The target is a phage transcriptional regulator from Enterobacterales.

Target sequence: MNKMINKNTNNPLSERLNKLIEVKSITKSDMAKICGVTPQSVNGWYIRGSIGKESAIKLADHLNVSVAWILGEGDASIDDLDLPKPELSEKEKLLLKLFNELPESESNELLKTLTEKKYYYDKLLKELLQKKNINKSL

Starting minibinder sequence: SEEDEYVTIRVLKEFIVALMKGDTEEDYSKLTPDSLTIEEVAFYAMLYLDVLGIEVEAMIDGDYALIRLRREDLLQ

The two are predicted to dock like this:
Amino acid sequence: MNKMINKNTNNPLSERLNKLIEVKSITKSDMAKICGVTPQSVNGWYIRGSIGKESAIKLADHLNVSVAWILGEGDASIDDLDLPKPELSEKEKLLLKLFNELPESESNELLKTLTEKKYYYDKLLKELLQKKNINKSL
Amino acid sequence: SEEDEYVTIRVLKEFIVALMKGDTEEDYSKLTPDSLTIEEVAFYAMLYLDVLGIEVEAMIDGDYALIRLRREDLLQ
Repeated sequence: MNKMINKNTNNPLSERLNKLIEVKSITKSDMAKICGVTPQSVNGWYIRGSIGKESAIKLADHLNVSVAWILGEGDASIDDLDLPKPELSEKEKLLLKLFNELPESESNELLKTLTEKKYYYDKLLKELLQKKNINKSL
Repeated sequence: SEEDEYVTIRVLKEFIVALMKGDTEEDYSKLTPDSLTIEEVAFYAMLYLDVLGIEVEAMIDGDYALIRLRREDLLQ
């Protein structure tokens, strides 16, 4: 009465995860590490045919695939596993051109100025959010 | 011989229940051994070992869930 057990599961999520493993050359253990979950949790995805929302987001972000593809929403083509990189705007292209045409000392000074301006505005925003947060807690 | 290279181990329902309760995304606190068929026990054992990179043969013999794996893999 020996009956062999088939390794494959019949749920759509398991099929997608196995495609992801193949295309991205990762292991199930790698998926656990990427998502910060136990190996038992990864196995649970295969058993239930469902994945936690936070894990789907972490997996998509790390592997550069869409969350929708992992969850089985929309087109499930294997060619959709690589997201295109954002194209630079015309303003950004001009900025890089001008930056690369400056003498190195001038471009370094520009980087310093931009860095200081970013820090200043980040500090202003942080102070505003803290002030509102303190007022609400009181 | 081939029997010296491989070991066959009976997998208990209680063992699989304990493994399933390690899942951090699903609440299995109410899961009991009676919730699982022997077929599920064998299958889940195979899946758990696959996550660890260990390939096994999983099978059923009467009321027993069995896995057959290389002796060297068992010693990891």

Every structure and binding outcome here is a computed prediction, not a measurement.

We begin with D to T at position 23 of the binder, which is predicted to leave binding about the same. This loop aspartate forms a salt bridge with target R48. Threonine gives that up but still hydrogen-bonds to target S41, so the charge seems dispensable. The starting design remains our baseline.

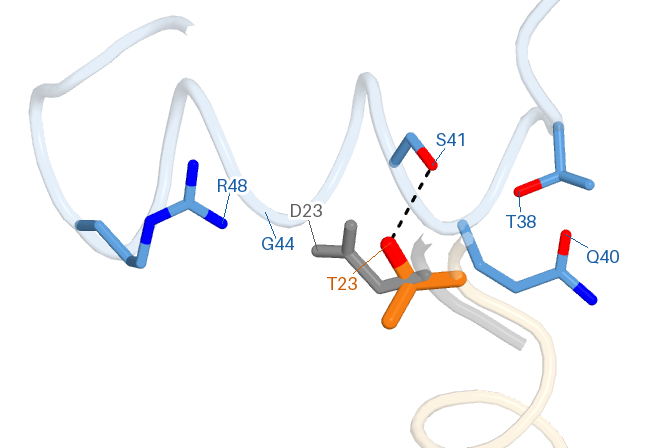
D to T at position 23 near target Q40, S41 and R48, with the old side chain gray, the new one orange and target residues blue. The close-ups each come from a single predicted structure, whose polar contacts are dashed; the discussion ignores those that don't recur across predictions.

Next, M to V at position 59 makes no appreciable difference by the score. On the binder's second strand, methionine rests against target M4. Valine also touches target N2 and K3, to no evident benefit, so methionine stays.

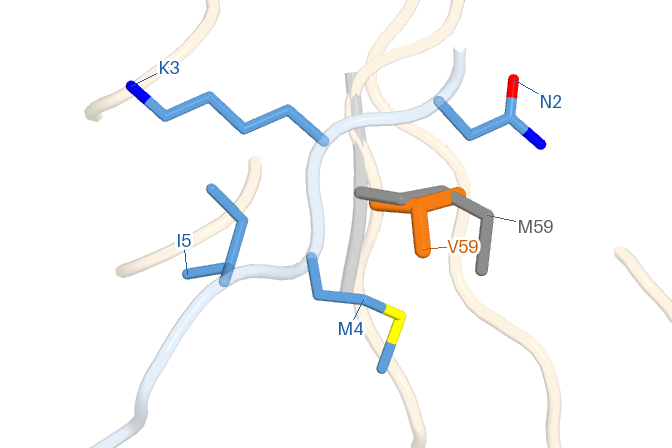
M to V at position 59, with target N2, K3 and M4.

E to D at position 25 is predicted to weaken binding. From the binder's loop, glutamate hydrogen-bonds to target W45, S55 and the backbone of G52. With aspartate, the complex cannot be modelled reliably. The charge is the same, so the shorter reach may be responsible.

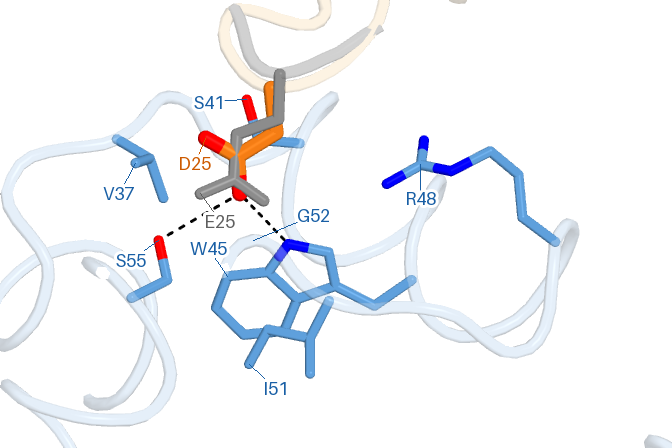
E to D at position 25, with target W45, G52 and S55.

Y to H at position 48 together with D to P at position 50 is expected to reduce affinity. In the binder's second helix, the tyrosine lies against target Q40 and N43, while the aspartate forms salt bridges with target K7 and K28. The variant has no dependable placement. Proline removes a charge and can disrupt a helix, but we cannot separate the two substitutions.

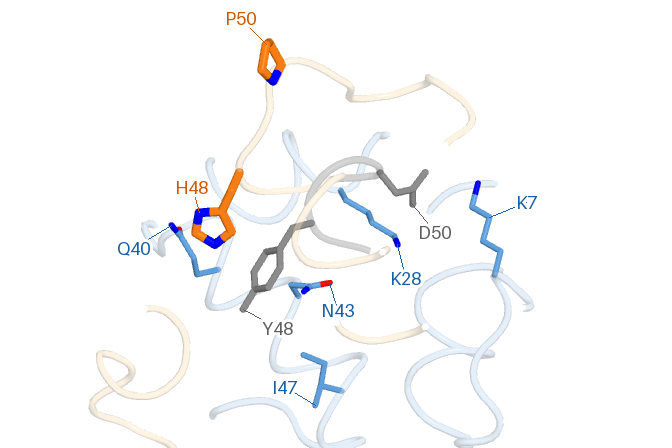
Y to H at position 48 and D to P at position 50, laid onto the earlier pose near target K7, K28, Q40 and N43.

With M to R at position 46, the design is inferior by the score. This helical methionine nestles against target I5 and K7, and arginine leaves the binding mode uncertain. A positive charge plausibly sits poorly between a hydrophobic residue and a lysine.

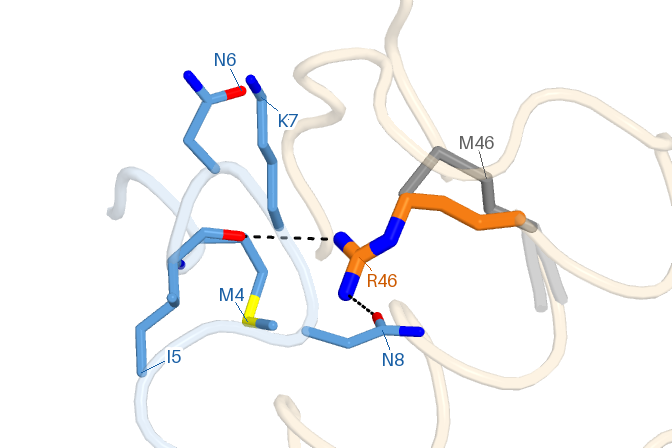
M to R at position 46, with target I5 and K7.

E to V at position 25 is predicted to bind more weakly, and no convincing pose emerges. Valine's side chain cannot hydrogen-bond to target W45, G52 or S55. Taken with aspartate, this suggests a need for both length and a polar tip.

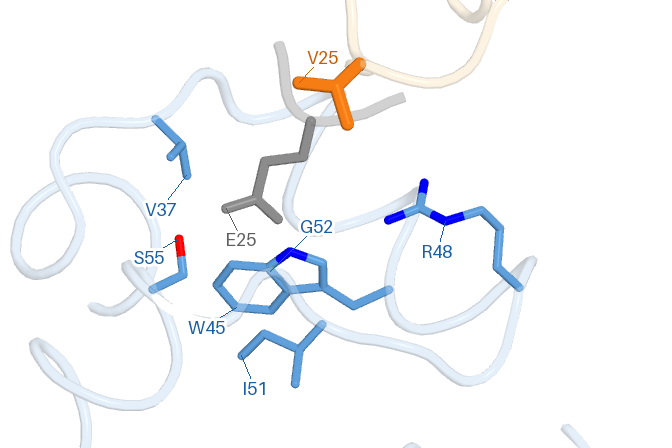
E to V at position 25, laid onto the earlier pose near target W45, G52 and S55.

E to Y at position 55 leaves expected affinity essentially unchanged. This loop glutamate only grazes target K7, and tyrosine finds no lasting partner. The position looks peripheral, and the baseline stands.

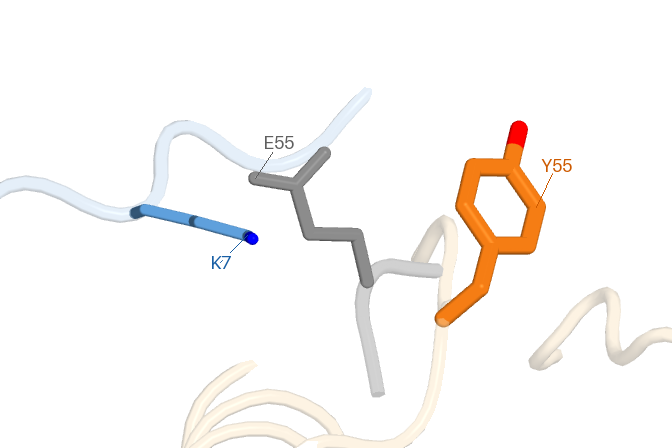
E to Y at position 55, with target K7.

D to Y at position 50 is predicted to weaken binding. Tyrosine cannot replace the salt bridges to target K7 and K28, and the pose becomes unreliable. The lysines probably favor a small acid over a bulky neutral ring.

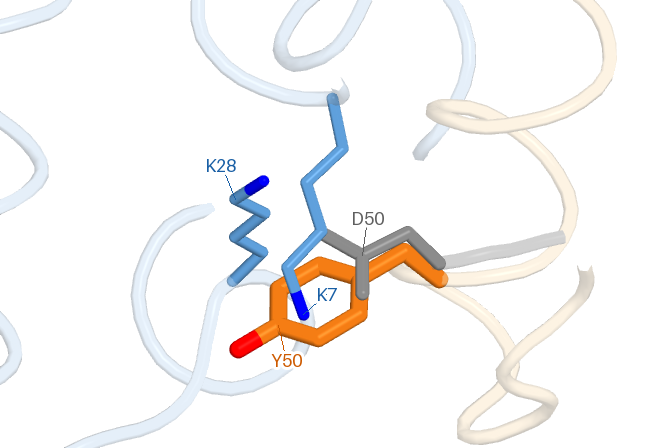
D to Y at position 50, with target K7 and K28.

M to N at position 46 is expected to reduce affinity, again with no trustworthy pose. Asparagine is neutral, so charge alone cannot explain both results here. The likelier common cause is losing methionine's hydrophobic contact with target I5 and K7.

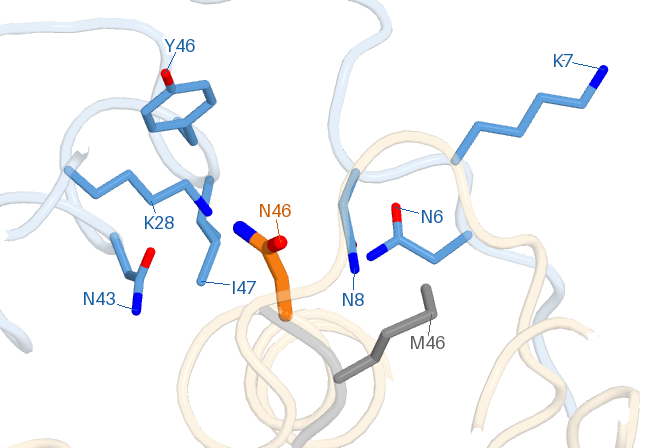
M to N at position 46, with target residues including N6, K7 and N8.

I to V at position 60 is predicted to bind much more tightly. Both strand residues make a backbone hydrogen bond with target K3 and lean on target I5. Elsewhere, binder V51 gains contact with target V42, but it also does so in steps with no predicted benefit, so the contacts do not explain the gain. This becomes the baseline.

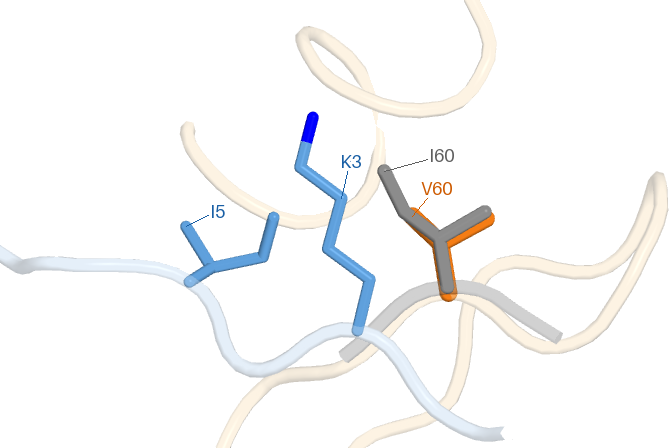
I to V at position 60, with target K3 and I5.

Combining D to N at position 23 with A to F at position 58 is far inferior by the score. The aspartate pairs with target R48, while the strand alanine bonds backbone to backbone with target I5 and fits against it. The variant cannot be placed with confidence. Since threonine was tolerated at 23, crowding by phenylalanine is a reasonable suspicion, though neither substitution is tested alone.

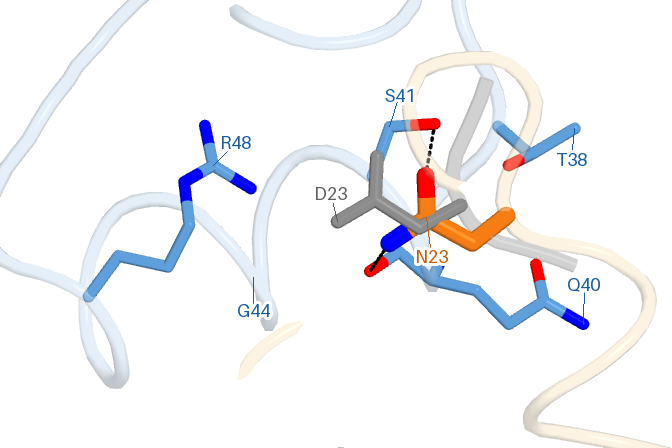
D to N at position 23, with target Q40, S41 and R48.

A to L at position 42 is predicted to weaken binding. This helical alanine just brushes target I5. Leucine makes no stable target contact, and binder F43 and M46 both lose their hold on I5, suggesting that the extra bulk disturbs its neighbors.

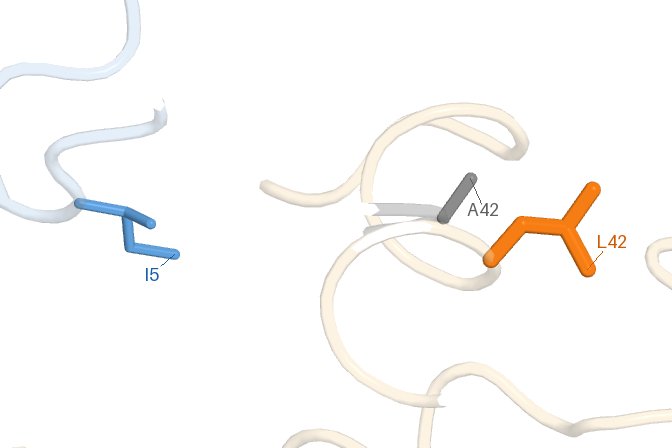
A to L at position 42, with target I5.

G to Q at position 22 leaves predicted binding roughly level. At this spot in the binder's first helix, glutamine preserves the backbone hydrogen bond to target T38 and adds one to target Q40, while binder L47 loses touch with target T9. An added hydrogen bond need not pay off, and glycine stays.

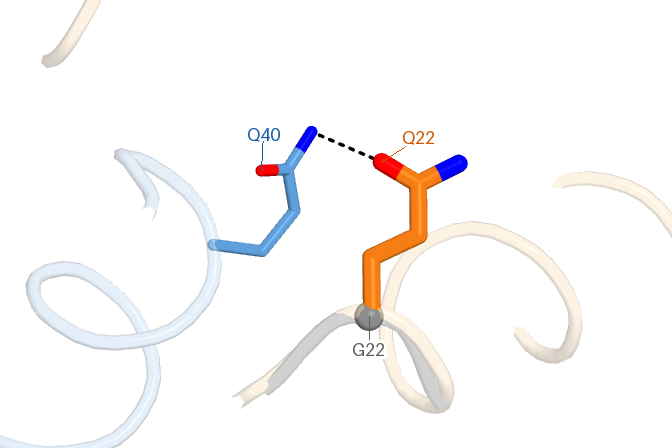
G to Q at position 22, with target Q40.

T to P at position 24 is expected to reduce affinity. This loop threonine hydrogen-bonds to target S41 through both backbone and side chain. Proline, with neither an amide hydrogen nor a hydroxyl, merely touches target T38, and binder E25 loses its bond to target G52. Those missing bonds probably account for the result.

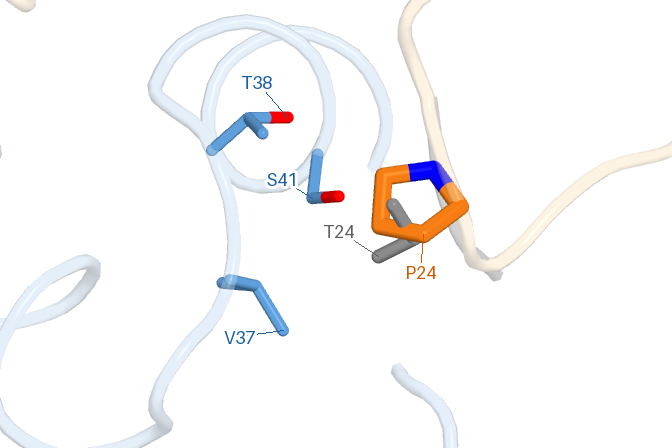
T to P at position 24, with target T38 and S41.

T to E at position 24 is predicted to strengthen binding. Glutamate keeps the backbone bond to target S41 and trades the side-chain one for a bond to the backbone of target T38, against which it also rests. Binder Y48 gains a backbone bond to target N43, although binder D23 and Y28 lose bonds to target S41 and R48, respectively. The longer side chain may anchor the loop better, and we carry it forward.

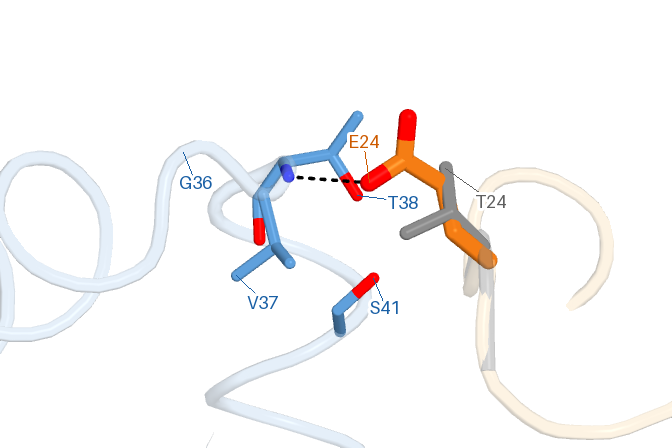
T to E at position 24, with target V37, T38 and S41.

E to D at position 26 is expected to reduce affinity sharply. Either loop residue forms a salt bridge with target R48, and the only contact lost is the backbone bond from binder Y48 to target N43. A shorter side chain might pull the binder out of position, but the contacts hardly explain so large an effect.

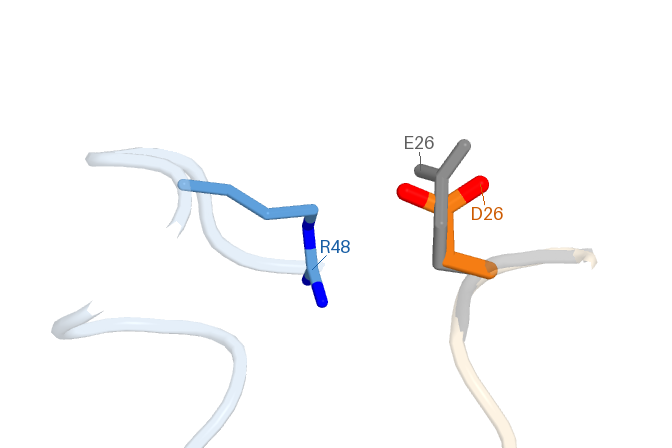
E to D at position 26, with target R48.

E to K at position 25 plus D to G at position 61 is predicted to bind far more weakly, with no reliable pose. Lysine reverses the charge facing target W45, G52 and S55, whereas the strand aspartate only skims target M1 and N2. Earlier steps make position 25 the likelier cause, though glycine could also loosen the strand.

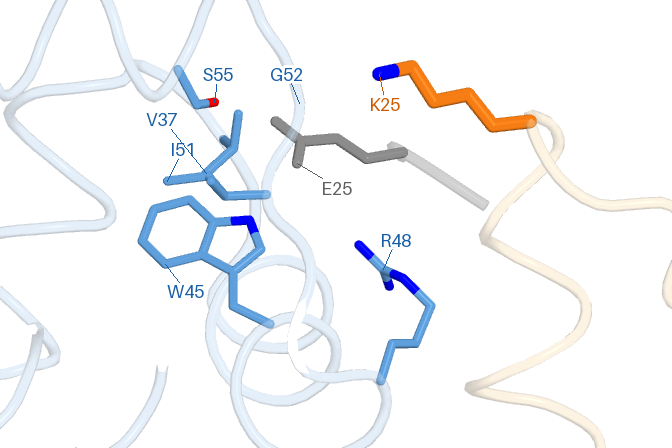
E to K at position 25, laid onto the earlier pose near target W45, G52 and S55.

Y to Q at position 44 with M to W at position 59 is superior by the score. In the second helix, glutamine retains tyrosine's contact with target I47 and adds a hydrogen bond to target Q40 and a backbone bond to target N43. Tryptophan covers target N2 and M4, as methionine does. Binder F43 shifts from target N8 and T9 toward I47. Either substitution could be responsible, and both enter the baseline.

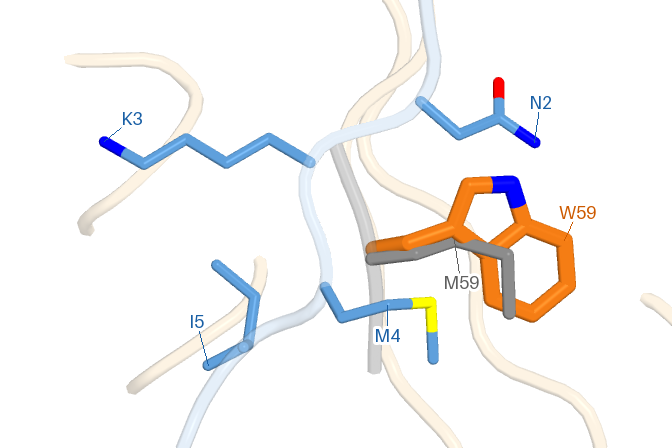
M to W at position 59, with target N2, K3 and M4.

That gives the best design overall, carrying E24, Q44, W59 and V60. It has a confidently modelled interface and is predicted to bind far more tightly than the start.

Final sequence: SEEDEYVTIRVLKEFIVALMKGDEEEDYSKLTPDSLTIEEVAFQAMLYLDVLGIEVEAWVDGDYALIRLRREDLLQ

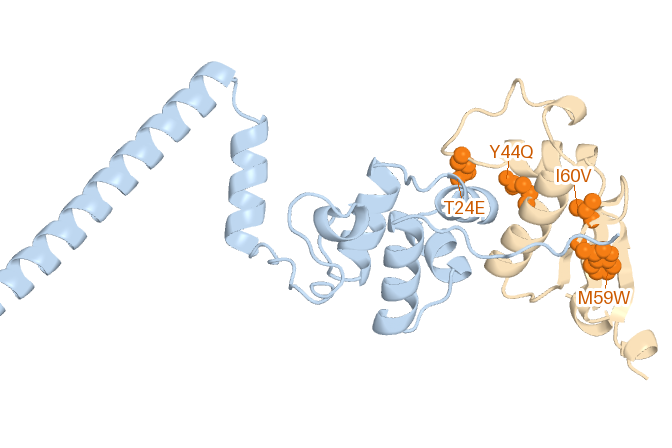
The final complex, with the target pale blue, the binder pale orange and side chains that differ from the start as orange spheres.

So what does this target want? The predictions favor a binder loop with glutamates at 24, 25 and 26, reaching target T38, the W45, G52 and S55 cluster, and R48, respectively. Along the target's N-terminal stretch, they favor backbone pairing through binder A58 and V60, with a small A42 and hydrophobic F43 and M46 around target I5. Binder D50 suits the target lysines K7 and K28, and Q44 and W59 are favored as a pair. Positions 22, 23 and 55 appear more forgiving. The predictions argue against shortening the acids at 25 or 26, proline at 24, extra bulk at 42, polar residues at 46, and giving up the acid at 25 or 50.